Client: The target is an archaeal ribonuclease HI family protein: MISAYSDGGSRGNPGKSAYAIVIVKDGRVVHQHAEFLGTHTNNYAEYRGLISAISKVIELGETDAEFVMDSELVIKQMRGEYKVRSPDMRALHDDAAALASLIPNVRFRNVRRSEEFIPMADSLLNAEMDRNRGARCTLFTVLC

The starting minibinder is: LRELARKFKGRPGVEAMFSRVVARRRGESPVPAELSPKERAVLEKILAREPPEIREAMRRFLQ

Co-folded model of the target and the binder:
């Protein structure tokens, strides 16, 4: 079994945003990644992190995986327990669900921000945000 | 490859499928390079929400 942790966030909502993932197998980190997203909402960043985590698990060839986040909303939406009303979030949700369908055994679990490998994902996220301080808005994408 | 990466940026489902195929073609993944029928079905669901030029670019890349 593989456990994929993801975290996403923004500074402002919307604001400068990023996600990070940490993939754990047999108690060991086997992959980590973070990415700056530009200006988006917290929930956008959470879904982008989840999509990245799902995609990586598929690439590793794993057939039994759990996806762990501190976002109760995203986890309950992926479990079918909450409606996804926003068109933008529905598109992200549908992409995540379609990709997850490629994994035979999938579970979605939320934990508190301080638990398990979420703090590591949060640290990677904050480092990624700090590397992009002061520059990364939509207006500056063309100039950068 | 860089042009396709730029074209697919900001489209998470398309980016995910593109990056996976690139990794497989480079031998960076134990999974076979060819998309399975199930993977192709998932790709079509993702592409259904994309403009024609994105769909065409992705299909050409997969050939």

Consultant: Every structure and outcome here comes from a prediction model, with nothing measured in a lab.

Client: The first variant is E15->Q. Binder E15, in helix 2, forms a salt bridge with target R48 but also sits near the like-charged target E35. What happens?

Consultant: Computed binding stays about level, so the starting design remains the template, the design on which the next variant is built. Q15 only grazes R48. Losing an attraction and a repulsion together may roughly cancel out.

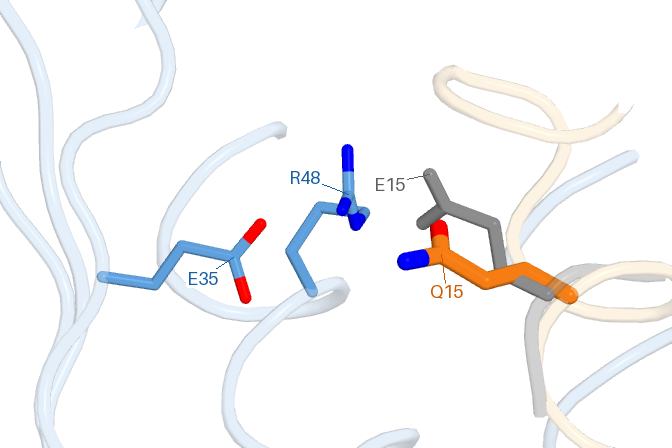
E15->Q is shown with the old side chain in gray, the new one in orange, and target E35 and R48 in blue. Throughout, dashed lines are the polar contacts of just the one model drawn; the text goes by what most predictions agree on, which may be fewer bonds.

Client: What about G10->F? This binder loop glycine just brushes target Y44.

Consultant: The modelled interaction gets much weaker, and the binder can no longer be placed reliably. So slight a contact hardly explains that. Glycine may allow a backbone turn that phenylalanine cannot easily adopt.

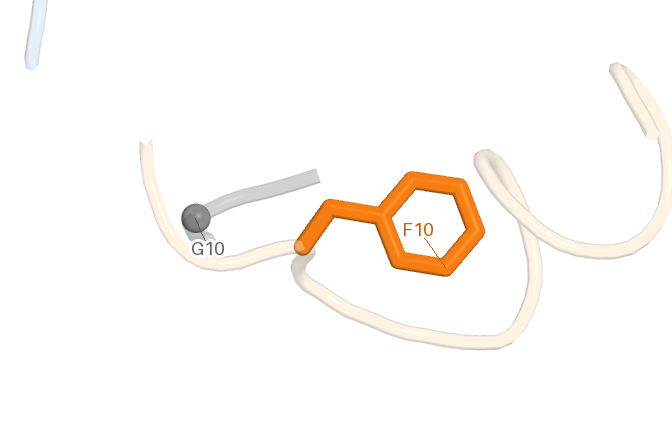
G10->F is shown with the variant laid onto the template's pose.

Client: In binder helix 3, R49 makes a salt bridge with target D95. How does R49->Y fare?

Consultant: It is predicted to bind far worse, with no dependable arrangement on the target. Tyrosine has no positive charge to offer D95, which suggests that the salt bridge is an anchor.

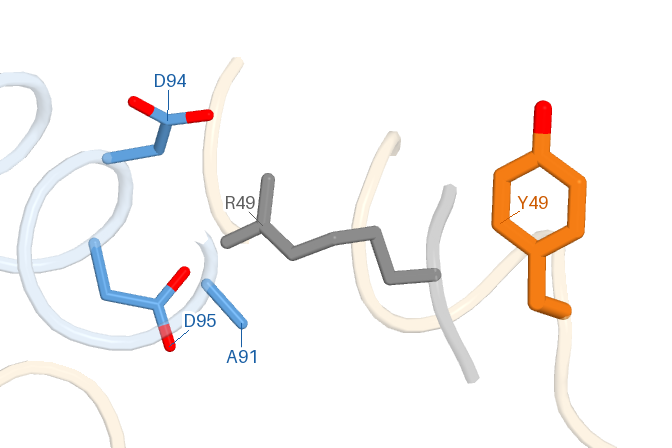
R49->Y is laid onto the template's pose beside target A91, D94 and D95.

Client: And I46->Y? On the same binder helix, I46 rests against target L99.

Consultant: Computed binding goes down sharply, and the binder's placement becomes uncertain. A large ring with a polar tip probably fits poorly where a compact hydrophobic side chain meets leucine.

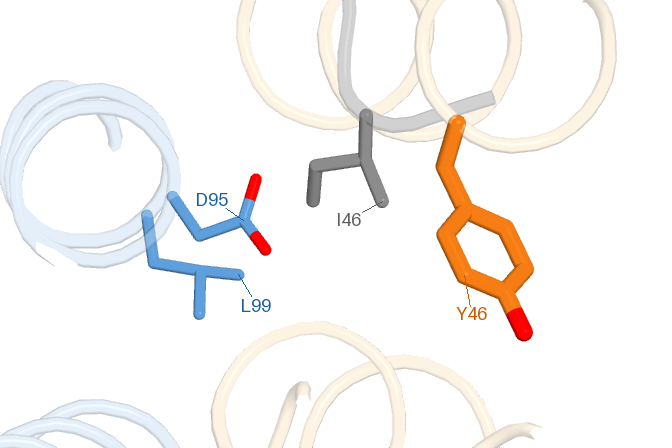
I46->Y is laid onto the template's pose near target D95 and L99.

Client: Binder G13 hydrogen-bonds to target D95 through its backbone. What does G13->R do?

Consultant: The predicted interaction is far weaker, and no convincing complex emerges. Although arginine complements aspartate in charge, the backbone probably comes so close here that a long side chain has no room.

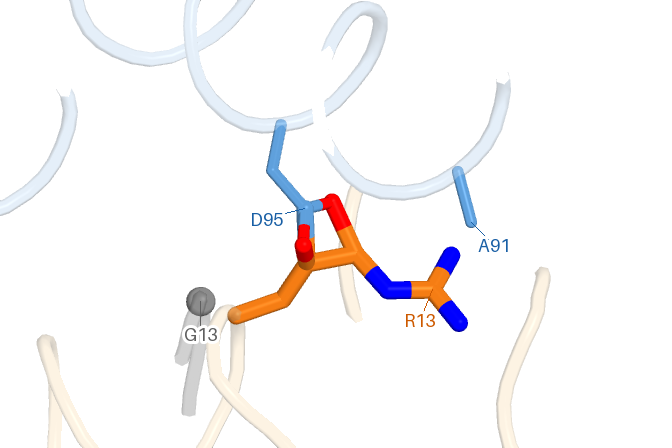
G13->R is shown with target A91 and D95.

Client: Next is K7->L, in binder helix 1, where the lysine has no consistent contact with the target.

Consultant: Predicted binding is essentially unchanged, and the template stays. L7 makes no lasting contact either. Elsewhere, binder R20 loses its contact with target S55, at no apparent cost.

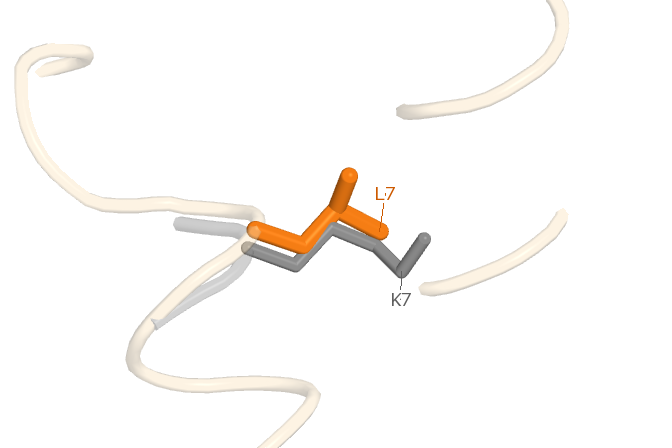
K7->L is shown with no target residue close enough to draw.

Client: How about S29->A? This binder loop serine hydrogen-bonds to the backbone of target E59.

Consultant: The modelled interaction holds steady, and the substitution is not kept. Alanine loses the hydrogen bond, while binder A16 gains contact with target L99 and binder R20 leaves target S55. The serine's bond appears dispensable.

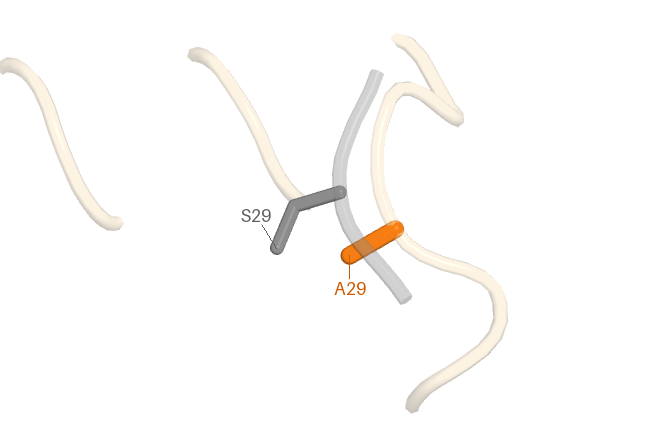
S29->A is shown with the old binder laid onto the new pose.

Client: Binder S19, in helix 2, has no regular partner on the target. What comes of S19->R?

Consultant: It is predicted to bind about as well, so S19 stays. The arginine finds no steady partner either. Binder A16 replaces binder V42 against target L99, binder R20 loses target S55, and binder E50 approaches the like-charged target D95. These shifts seem to add up to little.

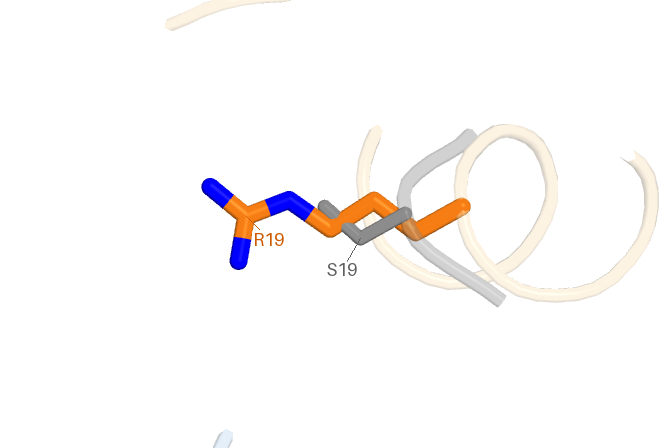
S19->R is shown with no target residue in drawing range.

Client: And M17->L, where the binder methionine lightly touches target L99?

Consultant: Computed binding hardly moves, and the template keeps methionine. L17 sits more fully against L99, but either hydrophobic side chain seems adequate.

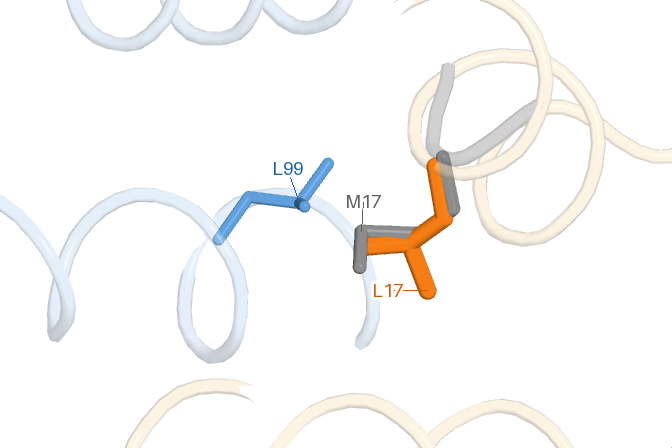
M17->L is shown beside target L99.

Client: Now A23->N/P30->G/V31->L. The old binder residues make only glancing contacts: A23 in helix 2 with target E59, and in the following loop, P30 with target E59 and L60, and V31 with target I58, E59 and G61.

Consultant: The modelled interaction gets stronger, and this variant becomes the template. N23 still only grazes E59, while G30 and L31 have no stable target contact. Binder A16 gains target L99, and binder R20 loses target S55. Those shifts also appear in neutral variants, so the contacts do not explain the gain, and no single substitution can take the credit.

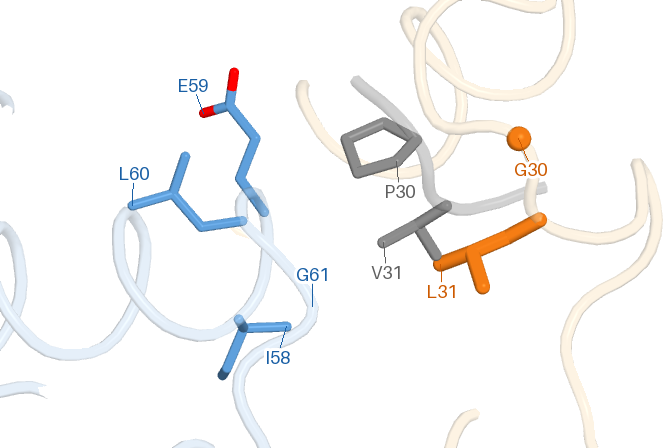
P30->G and V31->L are shown with target I58, E59, L60 and G61.

Client: In this template, binder I46 lies against target D95 and L99. What about I46->A?

Consultant: Computed binding falls steeply, leaving no trustworthy pose. Alanine probably leaves a gap against L99. Since tyrosine also fares badly, the position seems to need a hydrophobic side chain of about isoleucine's size.

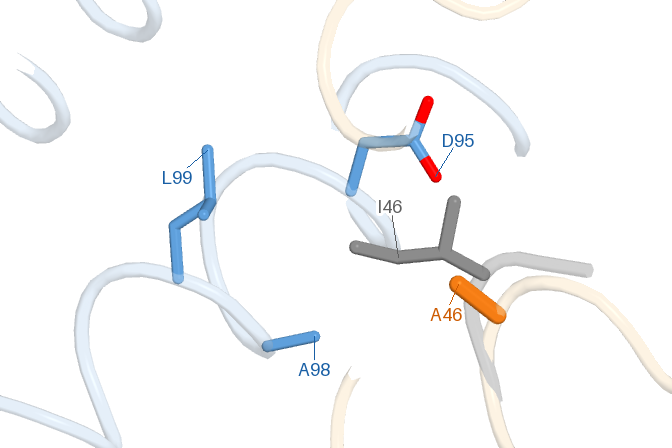
I46->A is shown with target D95, A98 and L99.

Client: What happens with P12->K/A16->L/E39->V? Binder P12 nestles against target R48, I51 and L92, binder A16 meets target L99, and binder E39 meets target L102.

Consultant: This variant is predicted to bind much worse. It adopts a different pose, in which K12 has no steady contact, L16 brushes target T63, and V39 lies against target D95 and L99. A positive charge near R48 or extra bulk at position 16 could upset the original fit, but their effects cannot be separated.

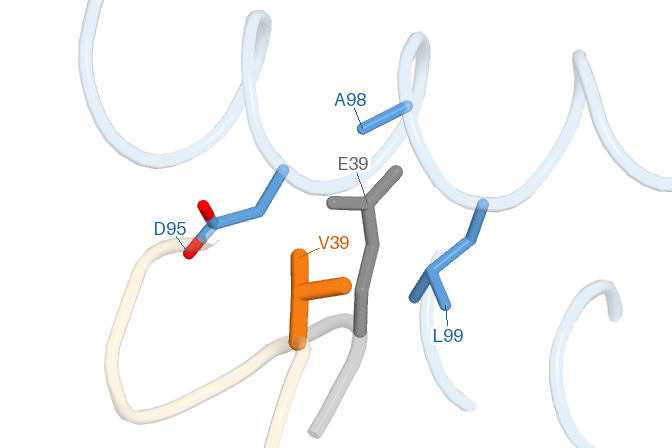
E39->V is shown near target D95, A98 and L99, with the old binder laid onto the new pose.

Client: Binder K38, in helix 3, hydrogen-bonds to the backbone of target S101 and leans on target L102. How does K38->R compare?

Consultant: There is no real change in predicted binding, so lysine stays. Arginine makes both contacts, presumably because it too has a long stalk ending in a hydrogen-bond donor.

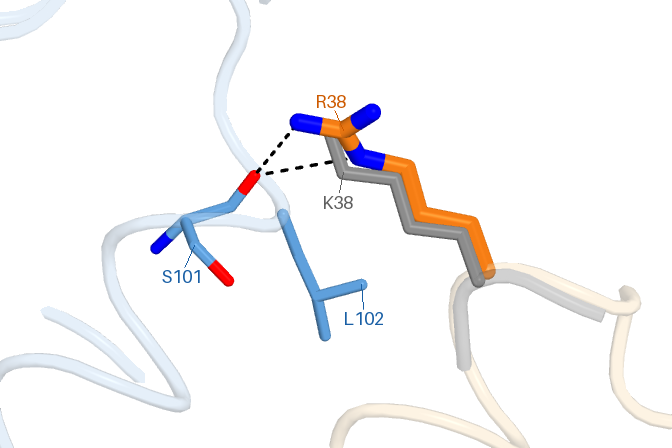
K38->R is shown with target S101 and L102.

Client: What about L1->S? The binder's first residue has no persistent target contact.

Consultant: Computed binding goes up, and the substitution joins the template. S1 has no persistent contact either, so the interface offers no explanation. A polar residue may simply suit a loose chain end.

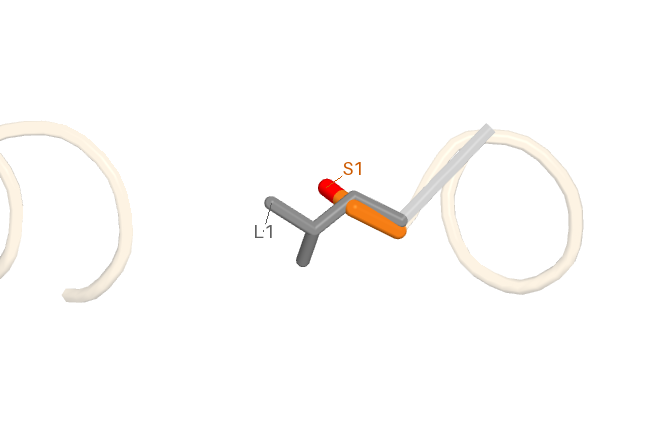
L1->S is shown with no target residue near enough to include.

Client: Then R20->I, in binder helix 2. The arginine now rests on target I58, without the salt bridge to target E59 that it has in the starting design.

Consultant: The variant is predicted to bind better and becomes the template. I20 keeps the I58 contact. Binder S19 gains a hydrogen bond to E59, and binder N23 settles against that same residue. Binder R49 trades contact with target D94 for target A91, and binder E50 is no longer near target D95. A compact hydrophobic side chain probably matches I58 better and lets both helices seat more comfortably.

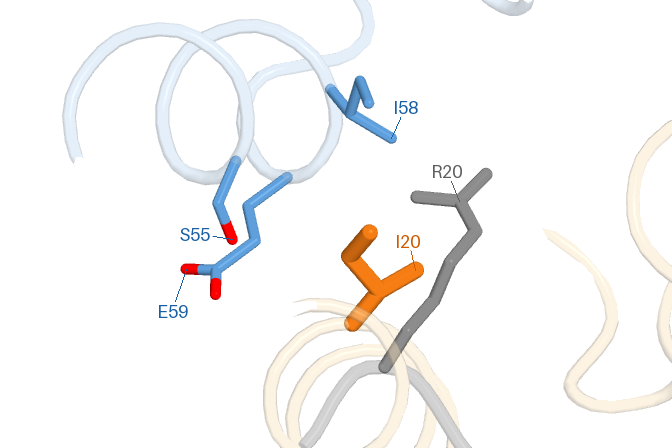
R20->I is shown with target S55, I58 and E59.

Client: With binder N23 now against target E59, what does the reversal N23->A do?

Consultant: The modelled interaction is about as strong, and the template retains N23. Alanine also lies against E59, so the asparagine's amide seems unnecessary in this setting.

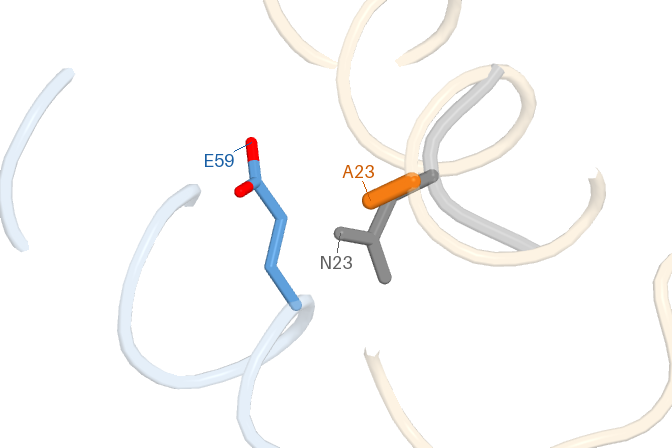
N23->A is shown beside target E59.

Client: And P12->L/K38->G/E39->M? Binder P12 contacts target R48, I51 and L92. Binder K38 bonds to the target S101 backbone, and both it and binder E39 touch target L102.

Consultant: Computed binding goes down, so the template stands. L12 keeps the proline's partners and adds target Y44, and M39 still meets L102. G38 loses the hydrogen bond and scarcely reaches L102. Binder S19 also loses its bond to target E59, and binder R49 its packing with target A91. Removing the lysine is a plausible cause, though the other substitutions may contribute.

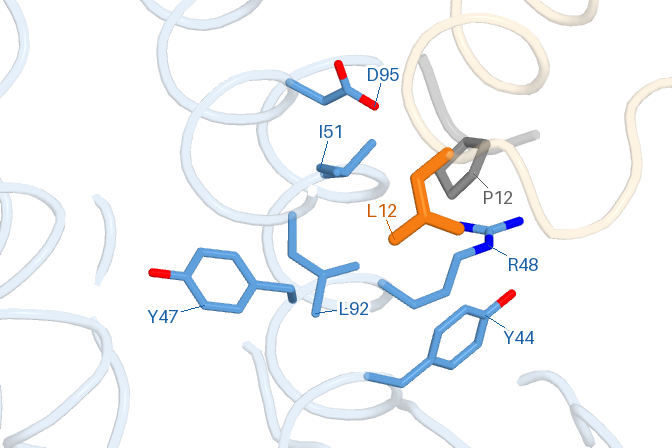
P12->L is shown with target Y44, Y47, R48, I51, L92 and D95.

Client: How about G30->P? This binder loop glycine has no sustained contact with the target.

Consultant: Predicted binding is much the same, so glycine stays. P30 rests on target L60, and binder L31 on target G61. Binder S29 regains its bond to the target E59 backbone, and binder K9 forms a salt bridge with target E35. These extra contacts apparently add little.

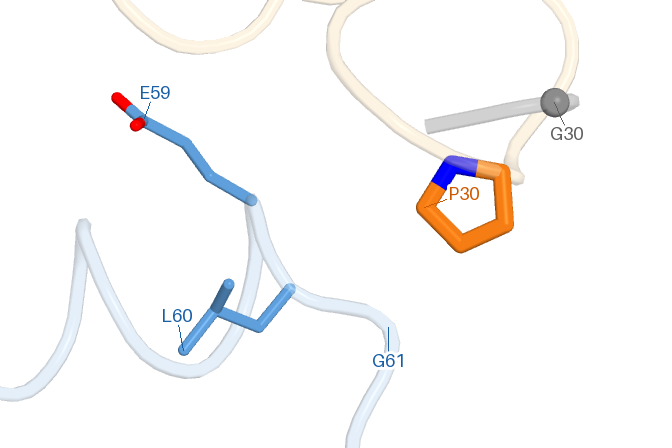
G30->P is shown with target E59, L60 and G61.

Client: Which design comes out best overall?

Consultant: The one carrying L1->S/R20->I/A23->N/P30->G/V31->L, which has a confidently modelled interface and is predicted to bind far better than the start: SRELARKFKGRPGVEAMFSIVVNRRRGESGLPAELSPKERAVLEKILAREPPEIREAMRRFLQ

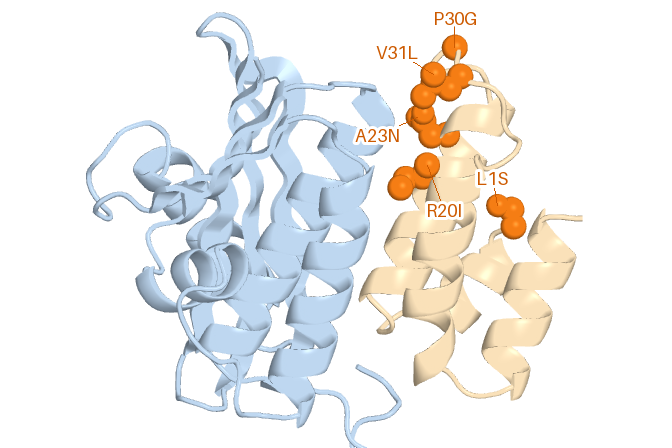
The final complex shows the target in pale blue and the binder in pale orange, with side chains that differ from the start as orange spheres.

Client: So what does this target want from a binder?

Consultant: The predictions favor two helices covering the hydrophobic residues on the target's helices. Binder A16, M17, V42 and I46 gather around target L99, with a medium-sized hydrophobic side chain preferred at 46. Binder P12 fits against target R48, I51 and L92, and isoleucine is favored over arginine at binder position 20, facing target I58.

Polar contacts frame that patch. Target D95 takes a backbone hydrogen bond from binder G13 and a salt bridge from binder R49, favoring glycine and a positive charge respectively. Lysine or arginine at binder position 38 reaches target S101 and L102. Binder E15 pairs with target R48, and binder S19 and N23 meet target E59, but these three positions appear more forgiving.

The predictions argue against bulky replacements for binder G10 or G13, a much smaller or larger residue at 46, and giving up the charge at 49. Changing binder P12 and E39 calls for caution, though that evidence comes only from combined substitutions. Extra contacts from the loop around binder position 30 bring no computed advantage.